# Substitutions in a minibinder against N-acetyltransferase GCN5

The target is N-acetyltransferase GCN5 from Alphaproteobacteria.

Target sequence: MPNEAGQIGFTPVTAGHYPLLLDWLHRPHVRDWWGEPETELGHIRAMVEGRDTTRPFIIELDGRPIGYIQYWFLADNKDPELVEASPWLAELPDDAVGVDLTIGEAGLLSRGIGSRAVSQMVRRLLEQGHATILIDPDIENHRAVQAYRKAGFQPVPHLEGRTKGVLIMQYDKKNETNT

Starting binder sequence: METEEELEERLIEEAKEDFEELKKENATGVSSGSSTAYARRRKRHLTLRTLFYILRYYLLWEARQQ

Co-folded model of the target and the binder:
Amino acid sequence: MPNEAGQIGFTPVTAGHYPLLLDWLHRPHVRDWWGEPETELGHIRAMVEGRDTTRPFIIELDGRPIGYIQYWFLADNKDPELVEASPWLAELPDDAVGVDLTIGEAGLLSRGIGSRAVSQMVRRLLEQGHATILIDPDIENHRAVQAYRKAGFQPVPHLEGRTKGVLIMQYDKKNETNT
Amino acid sequence: METEEELEERLIEEAKEDFEELKKENATGVSSGSSTAYARRRKRHLTLRTLFYILRYYLLWEARQQ
């Protein structure tokens, strides 16, 4: 059984998680791709307090916290002024949902845990009826890009080269299996 | 050490600059899959969540002008 090496779970972030999140945000492998720790924690605090509709979760492996995953709703972020500055945003479906994640524990990198976490979140979002699921790693984060291809994401072909360095990947439903 | 107010002010100023630059780059039609002025300045590429935060803080700046 492919998933018996450990069960991945998601627990909504609460204020009790802030010290752990801040510690992870300070770690070098997270700092490589995420912004300043206090800024990022401030964003997460806004989500918990209801000022941002993004949904934040702790990734757990067999009940132990190992990372962070969130999803956001394009419709809540697709302001007309942003679309004016970045017209390619209009080509994404308004009901799209996007995922961002990081593994906080460096010893768990490169074990397929990130790909498994993304795949499990995708199944959850599909079961909730979301038709379009996006992830947009830094284009230079080749490890993340390969993990997301493994999870069934592909670059959106007609947007390549048009998005000012943003790499937009979309989950390809043709890879769905009911196993 | 920055207070929360000082951090917010810095984020607002940075977002004003970043958003105005995004508008200039759009007007010129220049687009690169691996490089932008933002990427050169910040040493990382734009992502959708970064764009959303730039707009969020830009709108705070804009509201203060009224």
């Amino acid at each position: 059984m492919p998933n018996e090496a450990g069960q991945i779970g998601f627990t909504p972030v609460t204020a009790g998680h802030y010290p752990l999140l801040l510690d992870w945000l300070h770690r070098p492998h997270v700092r490589d791709w995420w912004g300043e720790p206090e800024t990022e924690l401030g964003h997460i605090r806004a989500m918990v307090e209801g000022r941002d509709t993004t949904r934040p979760f702790i990734i757990e492996l067999d009940g132990r916290p190992i990372g962070y995953i969130q999803y956001w709703f394009l419709a809540d972020n697709k302001d007309p002024e942003l679309v004016e500055a970045s017209p390619w945003l209009a080509e994404l479906p308004d009901d799209a949902v996007g995922v961002d994640l990081t593994i906080g524990e460096a010893g768990l990198l490169s074990r397929g845990i990130g790909s498994r976490a993304v795949s499990q979140m995708v199944r959850r979002l599909l079961e909730q009826g979301h038709a379009t699921i996006l992830i947009d790693p830094d284009i230079e984060n080749h490890r993340a890009v390969q993990a997301y291809r493994k999870a069934g994401f592909q670059p959106v072909p007609h947007l390549e080269g048009r998005t000012k360095g943003v790499l937009i990947m979309q989950y390809d439903k043709k890879n769905e299996t009911n196993t | 050490m920055e207070t929360e107010e000082e951090l917010e002010e810095r984020l607002i100023e940075e977002a004003k600059e970043d958003f105005e630059e995004l508008k200039k780059e759009n007007a010129t039609g220049v687009s690169s899959g691996s490089s932008t002025a933002y990427a050169r300045r910040r040493k990382r590429h734009l992502t959708l969540r970064t764009l959303f935060y730039i707009l969020r803080y830009y709108l705070l700046w804009e509201a203060r002008q009224q």

All structures and binding outcomes described here come from computation rather than measurement.

Trial 1. The substitution p.Gly33Val alters a binder loop residue that has no lasting contact with the target. The variant is predicted to bind about as favorably as the starting design, which remains the running best. Val33 rests against target Lys164, a contact that appears to add little.

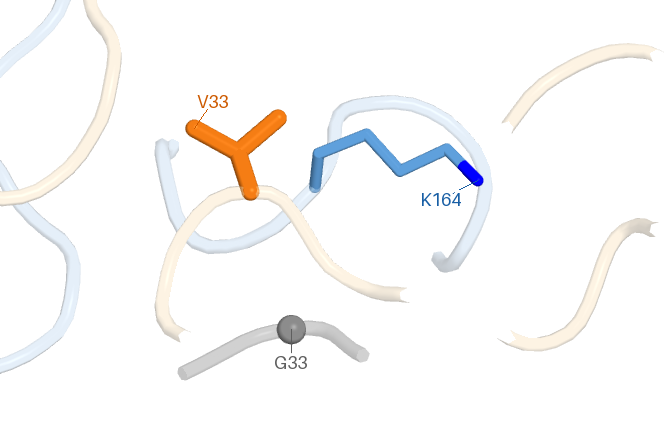
The p.Gly33Val site with target Lys164, the old binder overlaid on the new pose (old residue gray, new side chain orange, target residues blue). Here and below, any dashes link polar atoms that lie close in one sampled model; a bond that most other predictions lack is treated as absent in the text.

Trial 2. In the same loop, p.Ser31His replaces a serine that grazes target Lys164. Versus the running best, the variant is predicted to bind about equally well, and it is not kept. His31 only brushes target Gly161 and Lys164, so its added bulk probably buries little surface.

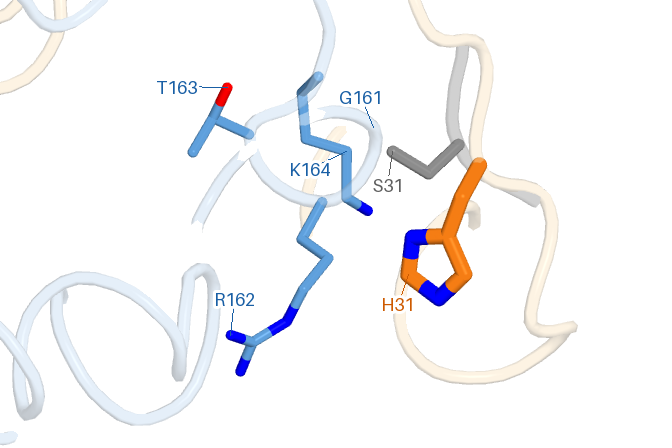
The p.Ser31His site with target Gly161, Arg162, Thr163 and Lys164.

Trial 3. In helix 3, p.Leu48Lys replaces a leucine that nestles among target Trp72, Trp88, Asp136 and Ile168 and hydrogen-bonds to Asp136 through its own backbone. The prediction classifies it as strongly affinity-reducing, and it is dropped. No reliable bound arrangement emerges. Burying a charge in this largely nonpolar pocket is probably costly, even with an aspartate nearby.

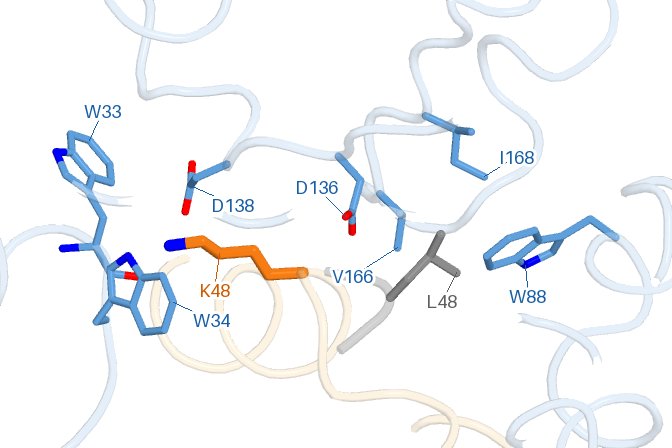
The p.Leu48Lys variant overlaid on the earlier pose, with target residues including Trp88, Asp136 and Ile168.

Trial 4. The substitution p.Leu48Tyr exchanges the same pocket leucine for an aromatic residue. Per the model, it greatly lowers affinity, so Leu48 stays. The binder again cannot be placed with confidence, perhaps because the pocket cannot accommodate a rigid ring with a polar tip.

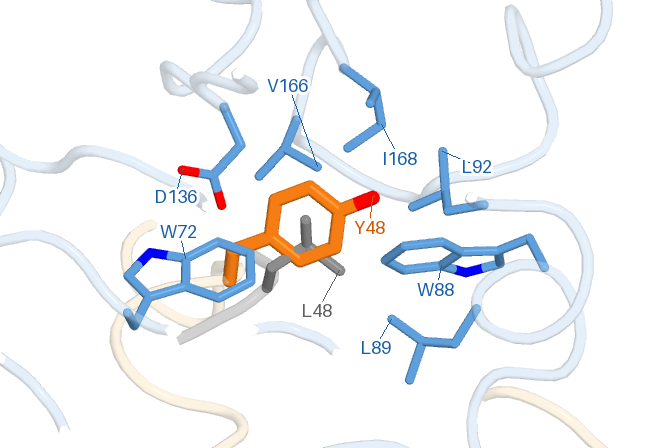
The p.Leu48Tyr site with target residues including Trp72, Trp88, Leu92 and Ile168.

Trial 5. Further along helix 3, p.Leu55Phe replaces a leucine lying against target Asp79 and Leu82. The predicted outcome is a gain of affinity, and the variant becomes the running best. Phe55 keeps both partners and also reaches target Glu81, suggesting that the broader ring covers this surface more fully.

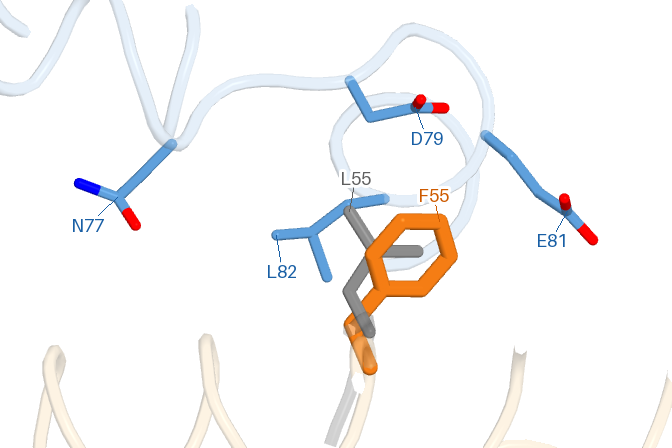
The p.Leu55Phe site with target Asn77, Asp79, Glu81 and Leu82.

Trial 6. One helical turn onward, p.Leu59Phe changes a leucine that just reaches target Glu81. Compared with the running best, it produces looser modelled binding and is set aside. Phe59 finds no stable partner, so the larger hydrophobic group may simply be left exposed.

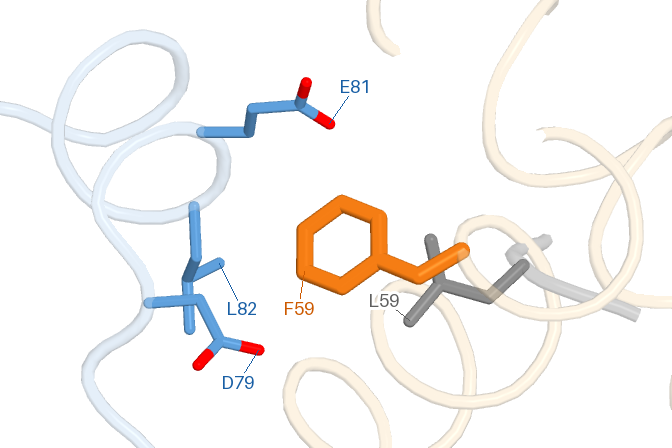
The p.Leu59Phe site with target Asp79, Glu81 and Leu82.

Trial 7. This trial combines p.Arg10Tyr + p.Asn26Asp + p.Gly33Leu. In binder helix 1, Arg10 forms a salt bridge with target Glu36, while Asn26 hydrogen-bonds to the backbone of target Glu84 and lies against Ala85 and Pro87. Binder Gly33 now skims target Lys164 and Gly165. The variant is predicted to bind less favorably than the running best, and it is dropped. None of the new residues holds a steady target contact. The lost salt bridge, or a carboxylate near target Glu84, could be responsible, but the effects cannot be separated.

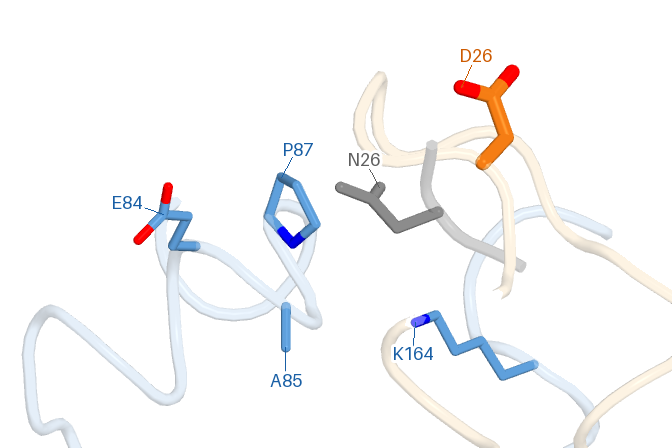
The p.Asn26Asp site with target Glu84, Ala85, Pro87 and Lys164.

Trial 8. On its own, p.Asn26Ala removes the amide that bonds to the backbone of target Glu84. Versus the running best, the variant is predicted to be the stronger binder, and it is carried forward. Ala26 gives up the hydrogen bond but still sits against target Ala85 and Pro87. A methyl group probably suits this small nonpolar patch because it avoids the cost of stripping water from an amide.

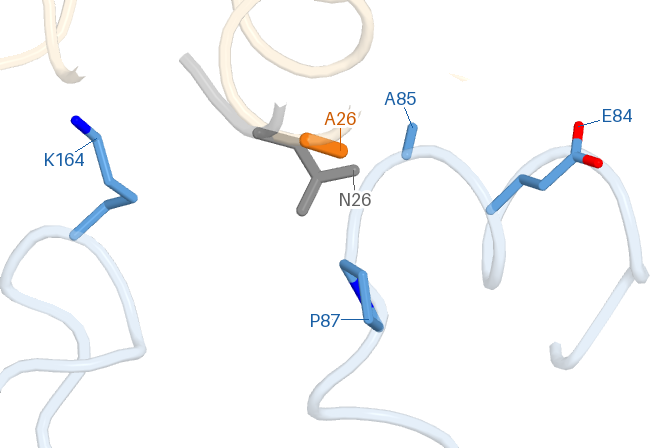
The p.Asn26Ala site with target Glu84, Ala85, Pro87 and Lys164.

Trial 9. This trial combines p.Arg44Leu + p.Arg49Lys + p.Tyr57Gln. Binder loop residue Arg44 leans on target Trp33 and hydrogen-bonds to the Trp34 backbone. In binder helix 3, Arg49 contacts target Trp34 and Asp100 and forms a salt bridge with Glu40, while binder Tyr57 grazes target Thr39 and His43. The set is computed to be strongly affinity-reducing and is not kept. Leu44 meets target Asp32 and Trp33 without the hydrogen bond, Lys49 preserves the arginine's contacts, and Gln57 has no steady partner. Elsewhere, binder Arg10, Ala26 and Thr36 lose their respective contacts with target Glu36, Pro87 and Lys164. Losing the backbone bond may let the binder shift, although no substitution is tested alone.

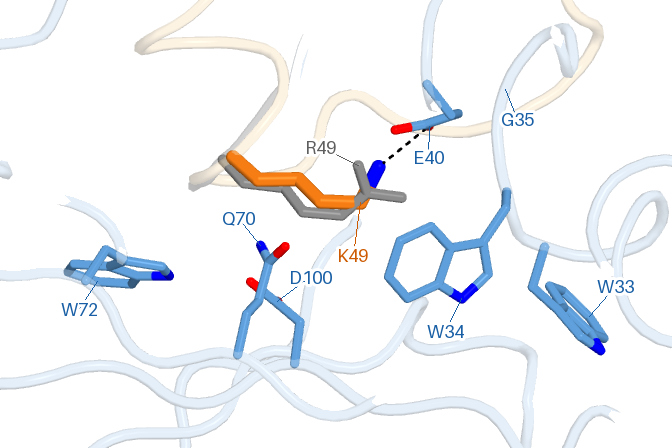
The p.Arg49Lys site with target residues including Trp34, Glu40 and Asp100.

Trial 10. In helix 1, p.Phe19Met replaces a ring that covers target Glu81, Leu82 and Ala85. Per the model, affinity is essentially unaltered, and Phe19 stays. Met19 retains only Leu82, but binder Leu22 now meets target Ala85 and binder Lys23 forms a salt bridge with target Glu81. These gains may offset the lost packing.

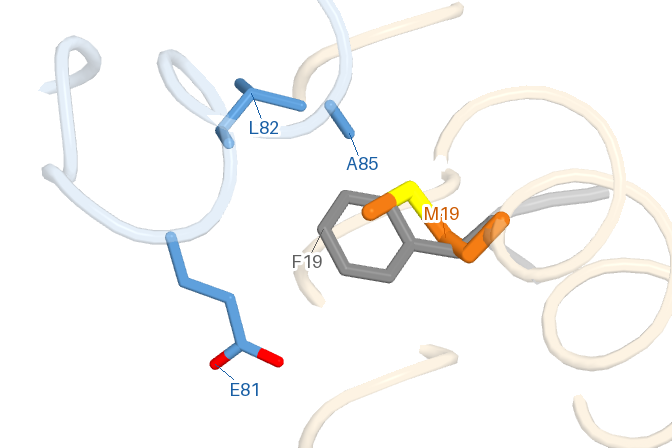
The p.Phe19Met site with target Glu81, Leu82 and Ala85.

Trial 11. In helix 3, p.Tyr58Ile replaces a tyrosine in marginal contact with target Glu81. The predicted outcome is a loss of affinity, so Tyr58 stays. Ile58 touches Glu81 just as lightly, and the contacts do not explain the result.

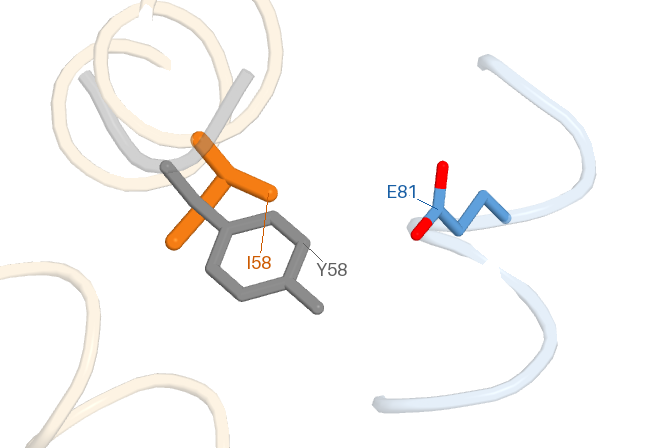
The p.Tyr58Ile site with target Glu81.

Trial 12. The substitution p.Phe55Ala removes the ring lying across target Asp79, Glu81 and Leu82. Compared with the running best, it produces looser computed binding and is dropped. Ala55 reaches only Leu82. Binder His45 gains a contact with target Ile139, while binder Thr36 loses target Lys164. Together with trial 5, this suggests that position 55 benefits from broad side-chain coverage.

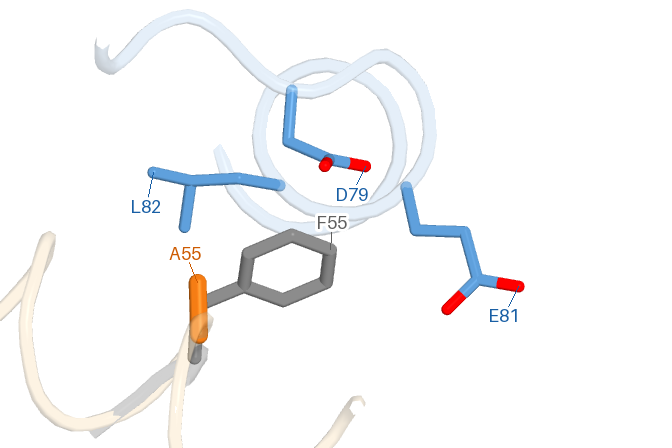
The p.Phe55Ala site with target Asp79, Glu81 and Leu82.

Trial 13. The substitution p.Phe19Tyr adds a hydroxyl to the ring that contacts target Glu81, Leu82 and Ala85. The variant is computed to bind less favorably than the running best, and it is not kept. Tyr19 hydrogen-bonds to both the backbone and side chain of Glu81 and keeps Ala85, but leaves Leu82. Phenylalanine and methionine both hold that nonpolar contact, which may be worth more than the new bonds.

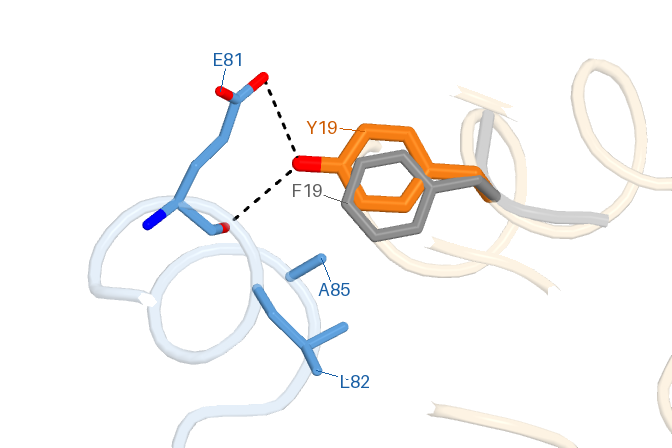
The p.Phe19Tyr site with target Glu81, Leu82 and Ala85.

Trial 14. The substitution p.Leu48Lys recurs, now in a binder carrying Ala26 and Phe55, where Leu48 still contacts target Trp72, Trp88, Asp136 and Ile168. The prediction again classifies it as strongly affinity-reducing, and it is dropped. No dependable complex results, suggesting that gains elsewhere cannot pay for a charge in this pocket.

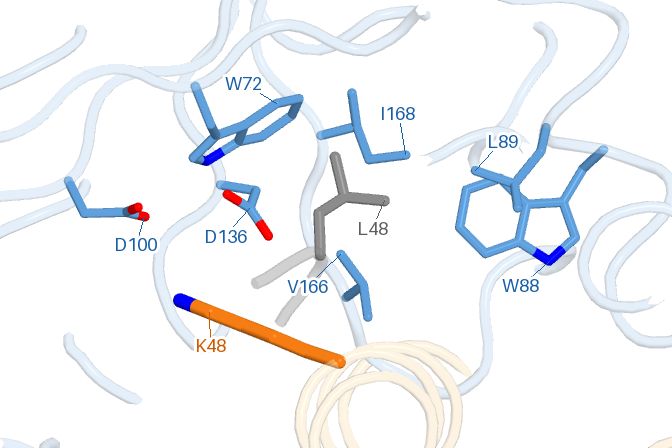
The p.Leu48Lys variant overlaid on the earlier pose, with target residues including Trp72, Trp88, Asp136 and Ile168.

Trial 15. This trial combines p.Leu48Met + p.Tyr57Ser + p.Leu59Lys. In the binder, Leu48 occupies the tryptophan-lined pocket, Tyr57 brushes target Thr39 and His43, and Leu59 grazes target Glu81. Per the model, the set boosts affinity, and the variant becomes the running best. Met48 keeps the leucine's contacts, including the backbone hydrogen bond, and adds target Leu92. Ser57 has no lasting contact, Lys59 forms a salt bridge with target Glu81, and binder His45 gains a hydrogen bond to the backbone of target Gly165. Fuller pocket filling by a flexible, uncharged chain and the new charge pair are both plausible causes, but neither is isolated.

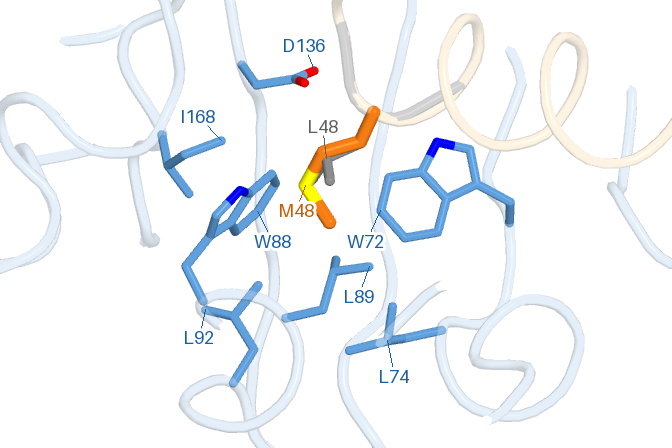
The p.Leu48Met site with target residues including Trp72, Trp88, Leu92 and Ile168.

Trial 16. In helix 3, p.Phe52Tyr modifies a ring seated against target Trp72, Leu74, Asn77 and Leu82. The predicted outcome is no appreciable change in affinity, and Phe52 stays. Tyr52 keeps Trp72 and Asn77 but loses both leucines. A new hydrogen bond from binder Ser31 to target Lys164, and contact between binder His45 and target Glu140, may compensate.

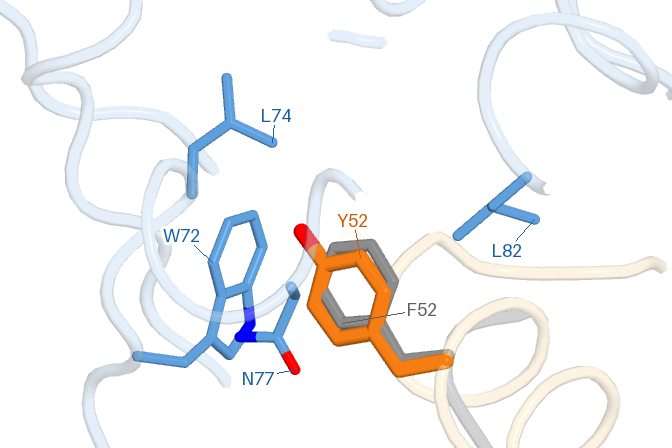
The p.Phe52Tyr site with target Trp72, Leu74, Asn77 and Leu82.

The best design overall is that of trial 15, which differs from the start by p.Asn26Ala + p.Leu48Met + p.Leu55Phe + p.Tyr57Ser + p.Leu59Lys. It is predicted to bind far more favorably than the start, with a confidently modelled interface.

Final binder sequence: METEEELEERLIEEAKEDFEELKKEAATGVSSGSSTAYARRRKRHLTMRTLFYIFRSYKLWEARQQ

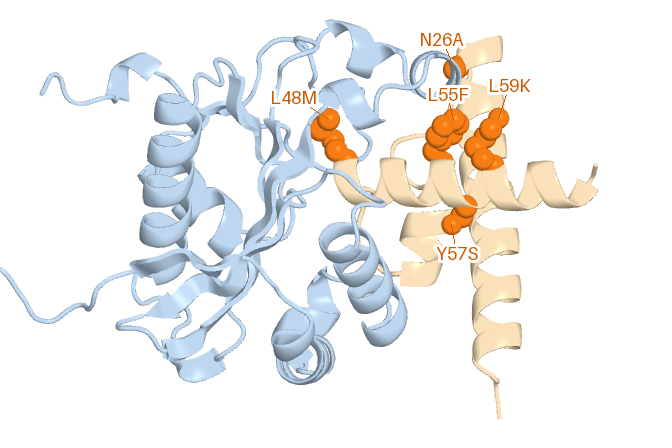
The whole final complex, with the target pale blue, the binder pale orange and side chains that differ from the start as orange spheres.

Against this target, the predictions favor a nonpolar core on binder helix 3. Position 48 needs an uncharged, nonaromatic side chain such as leucine or methionine against target Trp72 and Trp88. Around target Leu82, binder position 55 does best with phenylalanine, position 52 accepts phenylalanine or tyrosine, and Leu51 adds packing. On helix 1, the predictions favor phenylalanine or methionine at position 19, and a small alanine at position 26 facing target Ala85 and Pro87.

Around this core, basic binder residues pair with acidic target residues: Arg42 with Glu36, Arg49 with Glu40, Arg56 with Asp52 and Lys59 with Glu81. Binder Arg44 and His45 add hydrogen bonds, although none of these polar contacts is tested alone. The predictions disfavor lysine or tyrosine at binder position 48, alanine at 55, isoleucine at 58 and phenylalanine at 59. They also disfavor tyrosine at 19, where extra hydrogen bonds come at the expense of nonpolar packing.